Client: Which surface of the target does this nanobody cover?

Consultant: A patch of strands and an adjoining loop on the gamma subunit of the toluene-4-monooxygenase hydroxylase from Ectopseudomonas mendocina. Every structure and outcome here is a prediction, with no measurement behind it.

Client: The target sequence is: SAFPVHAAFEKDFLVQLVVVDLNDSMDQVAEKVAYHCVNRRVAPREGVMRVRKHRSTELFPRDMTIAESGLNPTEVIDVVFEE

The starting binder is: QVQLVESGGGLVQPGGSLRLSCAASGFSFSDDDINYIGWFRQAPGQGLEAVAAIDLSEGKTYYADSVKGRFTISRDNSKNTLYLQMNSLRAEDTAVYYCAAIAIRDEEGSEVDVYWGQGTLVTVSS

A model of the two together, with the target as the first chain:
Amino acid sequence: SAFPVHAAFEKDFLVQLVVVDLNDSMDQVAEKVAYHCVNRRVAPREGVMRVRKHRSTELFPRDMTIAESGLNPTEVIDVVFEE
Amino acid sequence: QVQLVESGGGLVQPGGSLRLSCAASGFSFSDDDINYIGWFRQAPGQGLEAVAAIDLSEGKTYYADSVKGRFTISRDNSKNTLYLQMNSLRAEDTAVYYCAAIAIRDEEGSEVDVYWGQGTLVTVSS
Repeated sequence: SAFPVHAAFEKDFLVQLVVVDLNDSMDQVAEKVAYHCVNRRVAPREGVMRVRKHRSTELFPRDMTIAESGLNPTEVIDVVFEE
Repeated sequence: QVQLVESGGGLVQPGGSLRLSCAASGFSFSDDDINYIGWFRQAPGQGLEAVAAIDLSEGKTYYADSVKGRFTISRDNSKNTLYLQMNSLRAEDTAVYYCAAIAIRDEEGSEVDVYWGQGTLVTVSS
């Protein structure tokens, strides 16, 4: 089922609404967010992408689903590159 | 066209209460066109935080952990108005509060519209 989130992609200062699915893993969430952002406002970059609540210090496990995360619809998340 | 207008912000002491209103026009809360409506806030130098939301199709409400038990989101469909009752206010609740409505236009979610109000300032200070 459709699950809207407001996503901030790493160096992108704009928060963009992206619709994901309750069954998406965090890797799938990151890919959907990146599809809307990469090559438009943010230069392409290789590396593992991770998802967190906006400005949190904790990253969600990559295989965790949206349903497992405790996120609410419309919540703000970050997609960042793991160093 | 779709408009959202917030009101009810102001200066209040810690422990106090405020009620924010968001008057909607250009759509009805009873229509199937809008999927979510809710409150967001942004404190100076901070990121945007989702405070509370209603799934208009199911009526389910959602709250940020930081406001659970203190804030109540509600709506009055006859007045086409969304409310946020804020009790037990704290300094950390100081922010500009925005009302937003989300329309998911297709089943895949590739076409979405977000409508934002102009914001209303809440300052919690001694």

Numbering runs sequentially along each chain, without an antibody scheme. Binder Tyr62 rests on target Asn72 and Pro73, Ile104 on target Pro4 and Val19, and Val114 on target Leu17. With Tyr62Ser+Ile104Ser+Val114Tyr, would binding suffer?

Consultant: Yes, predicted binding suffers greatly, so the start remains the working design. No reliable pose emerges. The serines may remove needed packing and the tyrosine may crowd Leu17, but the effects are inseparable.

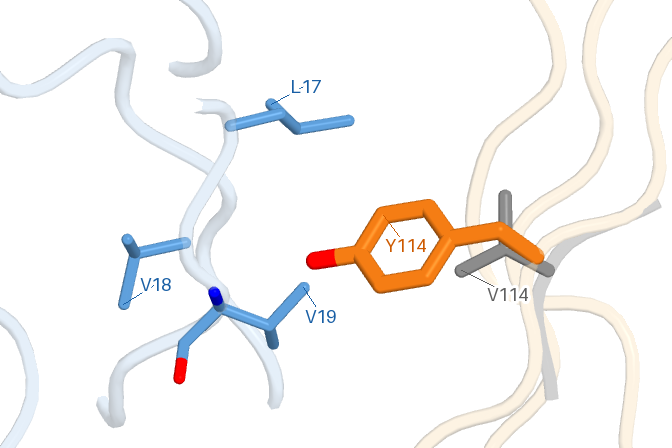
Val114Tyr near target Leu17, Val18 and Val19, with the old binder laid onto the new pose, the old side chain gray, the new orange and the target blue. Only one of the repeated predictions is pictured each time, with dashes for its possible hydrogen bonds; the description keeps to bonds found in a majority of the models.

Client: Binder Val112 touches target Leu17, while binder Leu56 and Ser110 lack steady contacts. Does Leu56Thr+Ser110Gly+Val112Ala make a weaker binder?

Consultant: Not weaker; it is predicted to be stronger, and becomes the working design. Thr56 makes no steady contact, and Ala112 still meets Leu17. Gly110 forms a backbone-to-backbone hydrogen bond with target Val19, and binder Gly109 gains a backbone bond to target His36. Smaller residues may let CDR3, the third binding loop, settle closer.

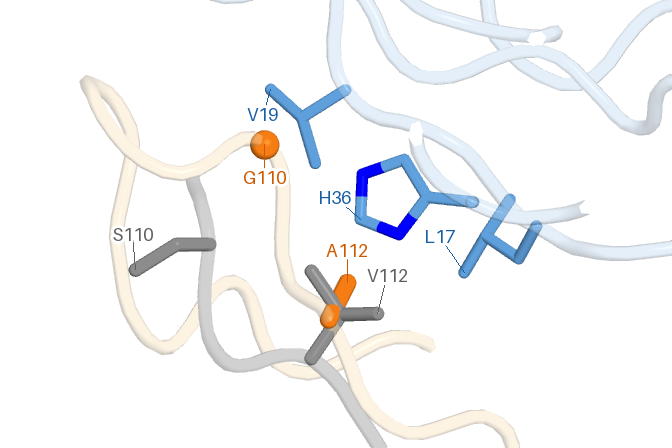
Val112Ala and Ser110Gly beside target Leu17, Val19 and His36.

Client: Binder Tyr62 covers target Asn72 and Pro73, Ile102 meets target Leu17 and Thr74, and Gly110 bonds to target Val19. With Tyr62Leu+Ile102Leu+Gly110Leu, is the complex more or less stable?

Consultant: Far less stable in the model, with no dependable pose. Leucine might obstruct the close approach at 110 or fit poorly at either other site.

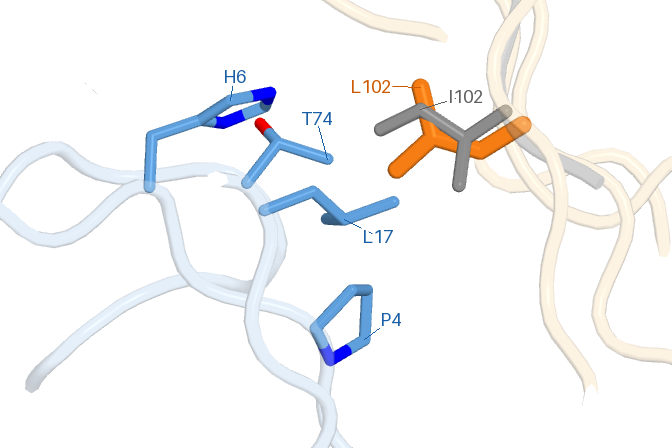
Ile102Leu among target Pro4, His6, Leu17 and Thr74.

Client: How does Ile102Ser alone fare, replacing the side chain against target Leu17 and Thr74?

Consultant: It is predicted to fare far worse, and the binder cannot be placed confidently. Small, polar serine probably leaves this nonpolar contact unfilled.

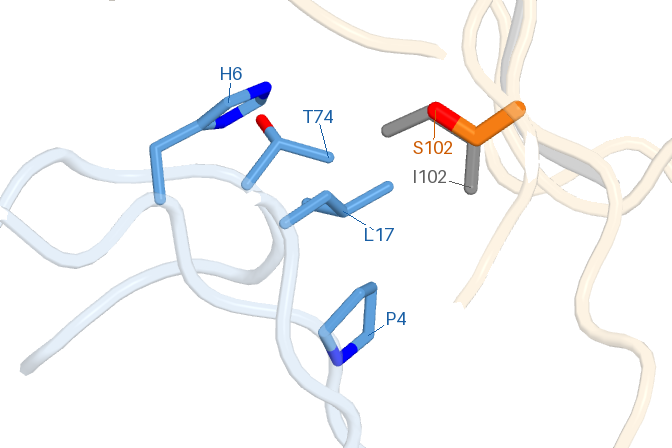
Ile102Ser with target Pro4, His6, Leu17 and Thr74.

Client: Binder Ile104 now lies against target Val19. Does Ile104Gln strengthen, weaken or preserve binding?

Consultant: It weakens it sharply, by this estimate. The new contacts are uncertain, but a polar amide seems a poor partner for valine's hydrocarbon side chain.

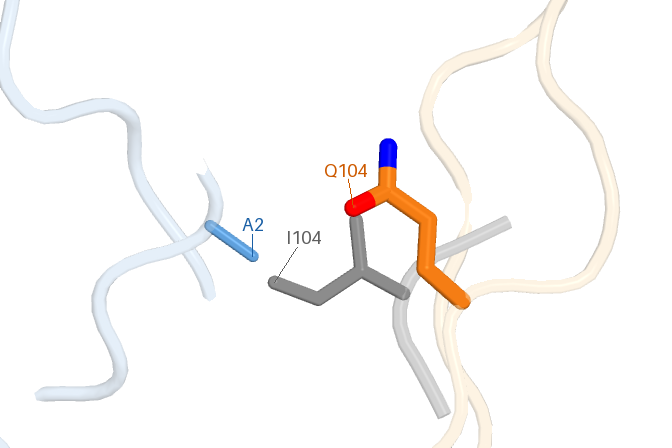
Ile104Gln near target Ala2, with the old binder laid onto the new pose.

Client: Binder Tyr62 contacts target Asn72 and Pro73, while Ile104 and Gly110 both engage target Val19. Verdict on Tyr62Ile+Ile104Phe+Gly110Ser?

Consultant: Detrimental, as computed. Ile62 keeps both partners, but Phe104 shifts to target Ala2 and Pro4, and Ser110 only grazes Val19, without the hydrogen bond. Binder Ile102 gains target Pro4, while framework contacts with target Arg55, Thr74 and Val76 are lost. Added bulk in CDR3 may tilt the binder.

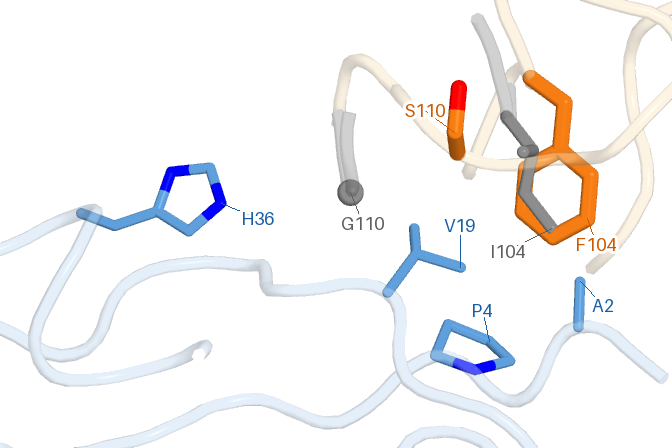
Ile104Phe and Gly110Ser with target Ala2, Pro4, Val19 and His36.

Client: Binder Gly109 bonds through its backbone to target His36. Would binding suffer with Gly109Tyr?

Consultant: No, it is expected to hold steady, and the working design keeps glycine. The bond survives, plausibly because it needs no particular side chain. Binder Gly45 loses a bond to target Arg55, and binder Trp116 leaves target His6, without evident net cost.

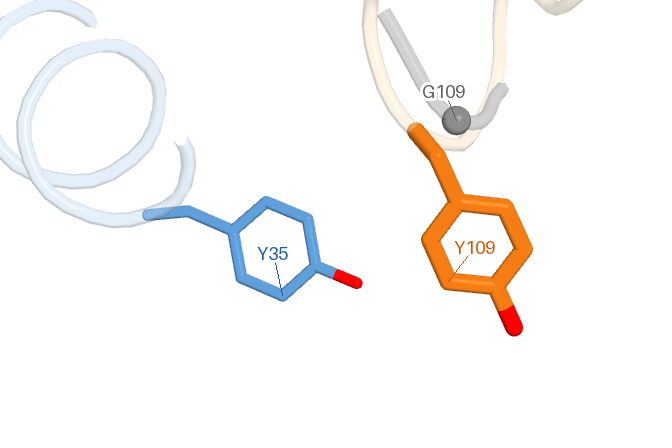
Gly109Tyr beside target Tyr35.

Client: Tyr62Thr replaces the ring lying on target Asn72 and Pro73. Is that a weaker binder?

Consultant: Yes, weaker in the prediction. Thr62 reaches only Asn72. Binder Tyr63 and Gly109 lose their backbone bonds to target Asn72 and His36, and binder Val114 leaves target Leu17. Aromatic rings pack well on proline, so this one may steady the wider interface.

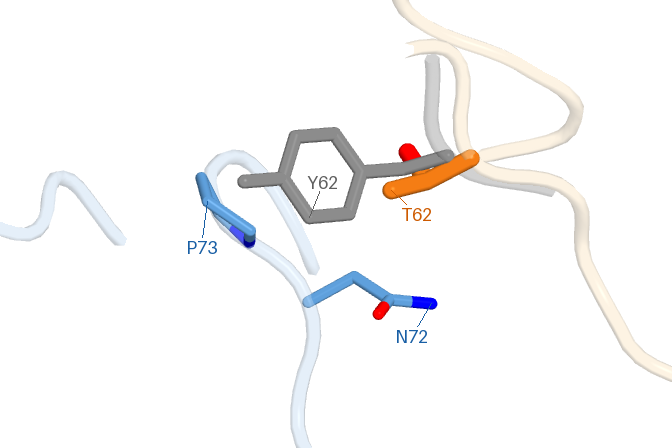
Tyr62Thr beside target Asn72 and Pro73.

Client: Binder Ala53 just brushes target Thr74, and Ala112 sits on target Leu17. Would Ala53Leu+Ala112Phe make the complex more or less stable?

Consultant: Much less stable, as modelled, and no convincing arrangement appears. One or both sites probably lack room for a large side chain.

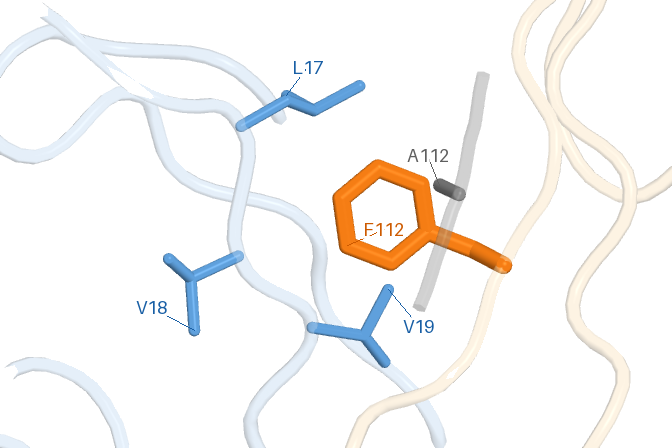
Ala112Phe near target Leu17, Val18 and Val19.

Client: Binder Gly59 has no lasting contact, and Gly109 has its bond to target His36. How does Gly59Asp+Gly109Leu compare with the working design?

Consultant: It fares better in the prediction, and both mutations carry forward. Asp59 makes no steady contact and Leu109 keeps the same backbone bond, so the contacts do not explain the gain.

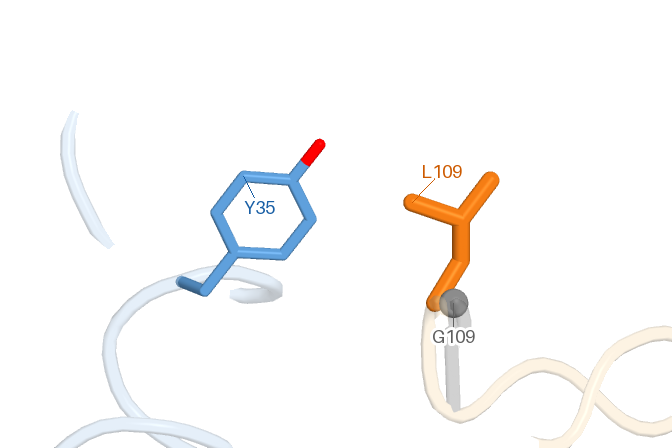
Gly109Leu beside target Tyr35.

Client: Binder Asp33 has no regular partner, Ile102 touches target Leu17 and Thr74, and Ala112 shares that leucine. Your best estimate for Asp33Leu+Ile102Val+Ala112Val?

Consultant: Predicted binding weakens greatly, with no trustworthy pose. The starting binder accommodates Val112, which casts some suspicion on the shortened side chain at 102, although nothing isolates it.

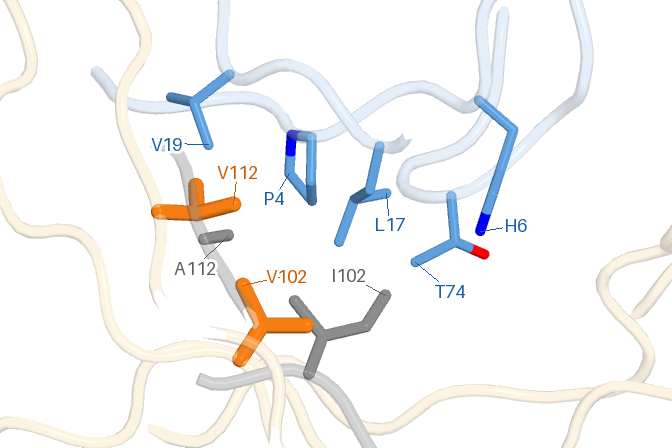
Ile102Val and Ala112Val with target Pro4, His6, Leu17, Val19 and Thr74.

Client: Binder Ala53 now skims target Pro73 and Thr74. Verdict on Ala53Tyr?

Consultant: Strongly detrimental, by prediction. The binder finds no settled position, probably because a ring cannot fit where a methyl group already reaches the target loop.

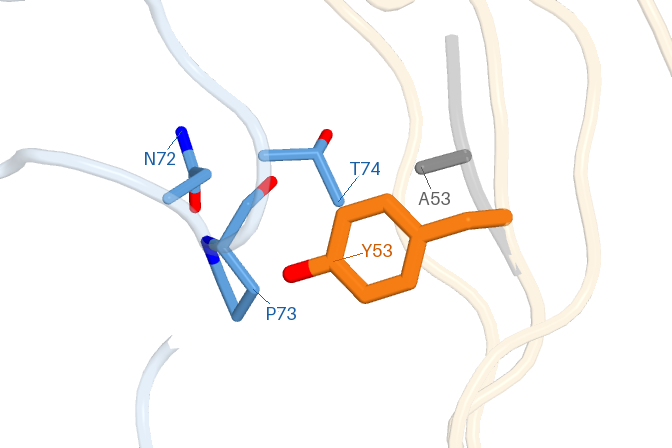
Ala53Tyr near target Asn72, Pro73 and Thr74.

Client: Binder Tyr36 nestles against target Pro4, Pro73 and Thr74, Tyr62 covers target Asn72 and Pro73, and Glu111 grazes target Val19 and His36. Would binding suffer with Tyr36Phe+Tyr62Leu+Glu111Val?

Consultant: Yes, severely, in the model. Yet Phe36 and Leu62 keep their partners, Val111 still brushes Val19, and binder Gln46 gains a hydrogen bond to target Arg55. The contacts leave the drop unexplained, though the hydroxyl at 36 or the ring at 62 could matter.

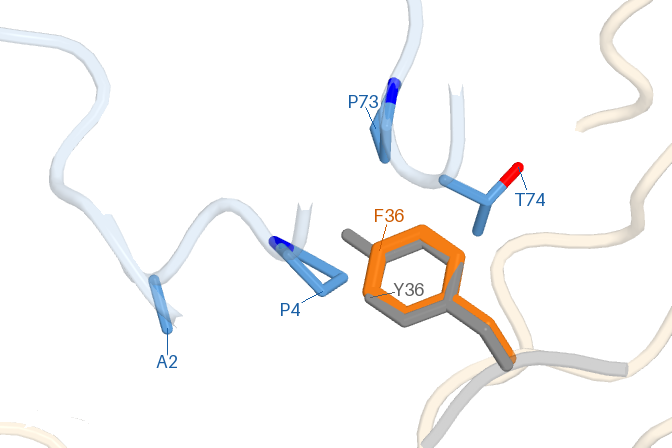
Tyr36Phe among target Ala2, Pro4, Pro73 and Thr74.

Client: With binder Tyr36 on target Pro4, Pro73 and Thr74, and Val114 on target Leu17, does Tyr36Val+Val114Tyr give a weaker binder?

Consultant: Yes, it is computed to be far weaker, with no clear pose. Valine may be too short to span both prolines, or tyrosine too large at 114.

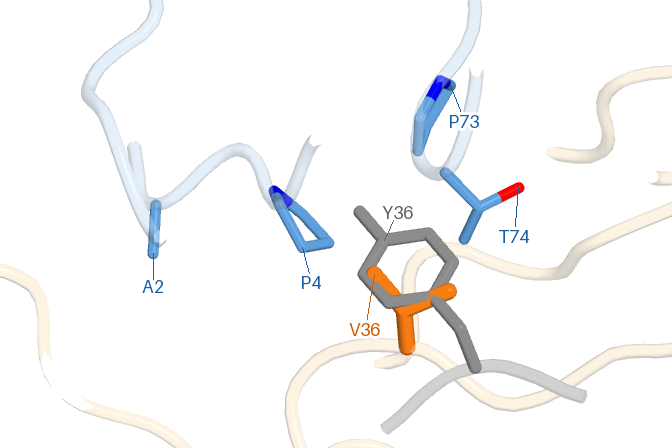
Tyr36Val among target Ala2, Pro4, Pro73 and Thr74.

Client: Val114Ala changes that same neighbour of target Leu17. Is the complex more or less stable?

Consultant: More stable, as predicted, and this becomes the working design. Ala114 only lightly touches Leu17. Less contact does not itself explain a gain, but trimming here may let nearby binder residues sit more comfortably.

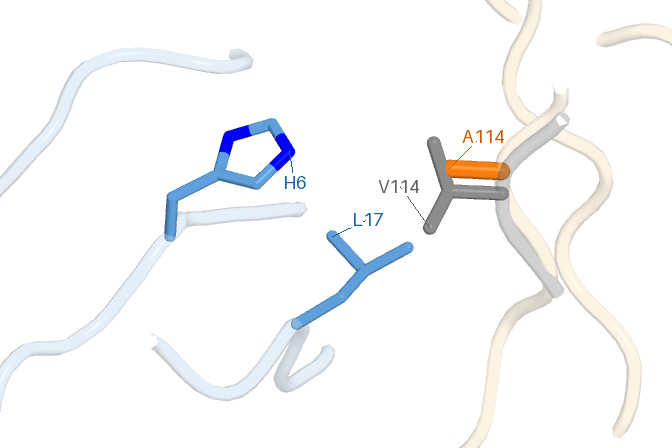
Val114Ala near target His6 and Leu17.

Client: Binder Glu107 rests on target Ala2, and Glu111 skims target Val19 and His36. How does Glu107Trp+Glu111Tyr fare?

Consultant: About equally in the model, so neither is kept. Trp107 stays on Ala2, while Tyr111 lies against His36 and hydrogen-bonds to target Arg40. These additions may only repay the cost of displacing water and ordering large side chains.

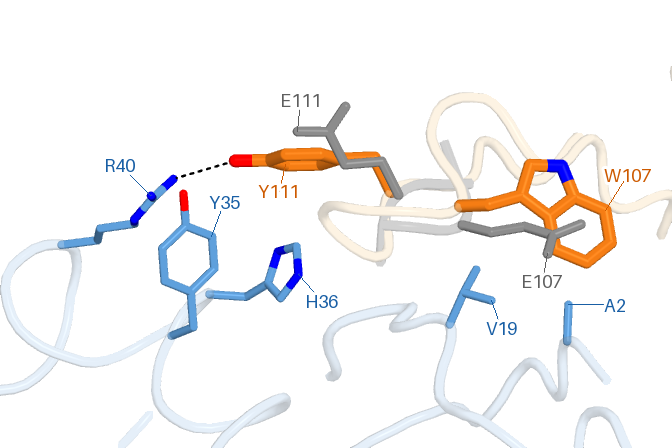
Glu111Tyr and Glu107Trp with target Ala2, Val19, Tyr35, His36 and Arg40.

Client: Binder Ile37 lacks a steady contact, and Glu107 touches target Ala2. Does Ile37Val+Glu107Pro strengthen, weaken or preserve binding?

Consultant: It preserves it, by this estimate, and the working design stands. Val37 gains no partner, and Pro107 only brushes target Ala2 and Val19, suggesting that packing at 107 contributes little.

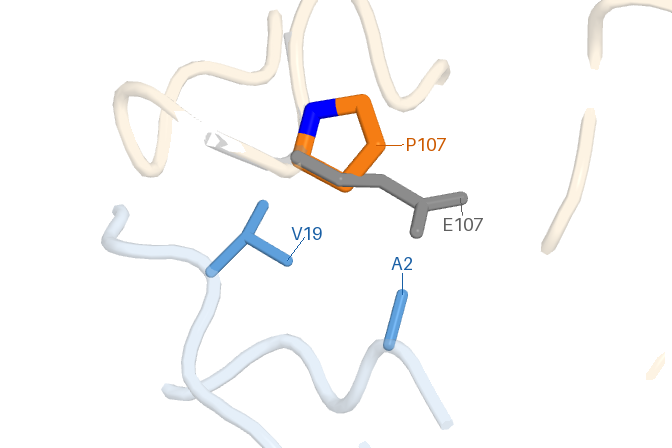
Glu107Pro near target Ala2 and Val19.

Client: Binder Ile102 still meets target Leu17 and Thr74. Verdict on Ile102Ser in the present working design?

Consultant: Detrimental, according to the prediction. Ser102 hardly reaches either partner. Binder Phe40, Gln46 and Ala50 pick up target Val76, Arg55 and Glu75 respectively, but apparently cannot replace isoleucine's nonpolar packing.

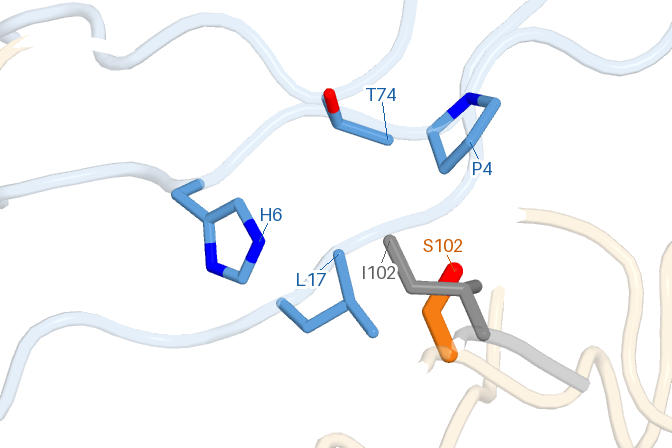
Ile102Ser beside target Pro4, His6, Leu17 and Thr74.

Client: Which design comes out best overall?

Consultant: The one carrying Leu56Thr+Gly59Asp+Gly109Leu+Ser110Gly+Val112Ala+Val114Ala. It is predicted to bind far better than the start, with a confidently modelled interface.

Its sequence is: QVQLVESGGGLVQPGGSLRLSCAASGFSFSDDDINYIGWFRQAPGQGLEAVAAIDTSEDKTYYADSVKGRFTISRDNSKNTLYLQMNSLRAEDTAVYYCAAIAIRDEELGEADAYWGQGTLVTVSS

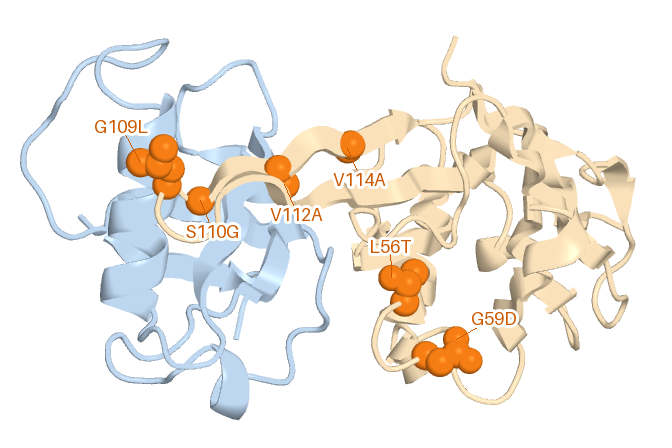
The whole final complex, with the target pale blue, the binder pale orange and the side chains that differ from the start as orange spheres.

Client: What does this target want from a binder?

Consultant: The predictions favor isoleucine at binder 102, against target Leu17 and Thr74, and at 104, against target Val19. They favor tyrosine at 62, over target Asn72 and Pro73, and at 36, across target Pro4, Pro73 and Thr74, though 36 is never changed alone. Binder Phe40, Leu48 and Trp116 add framework packing around target His6, Thr74 and Val76, and binder Tyr63 adds a backbone bond to target Asn72.

They also favor a compact stretch of CDR3: glycine at 110 for the backbone bond to target Val19, and alanines at 112 and 114 beside target Leu17. Binder 107 appears permissive, as does 109, whose backbone reaches target His36 with glycine, tyrosine or leucine.

They disfavor polar replacements at 102 and 104, losing the ring at 62, and bulk at 53. Large side chains at 110, 112 and 114 also look risky, although that evidence comes only from combined mutations.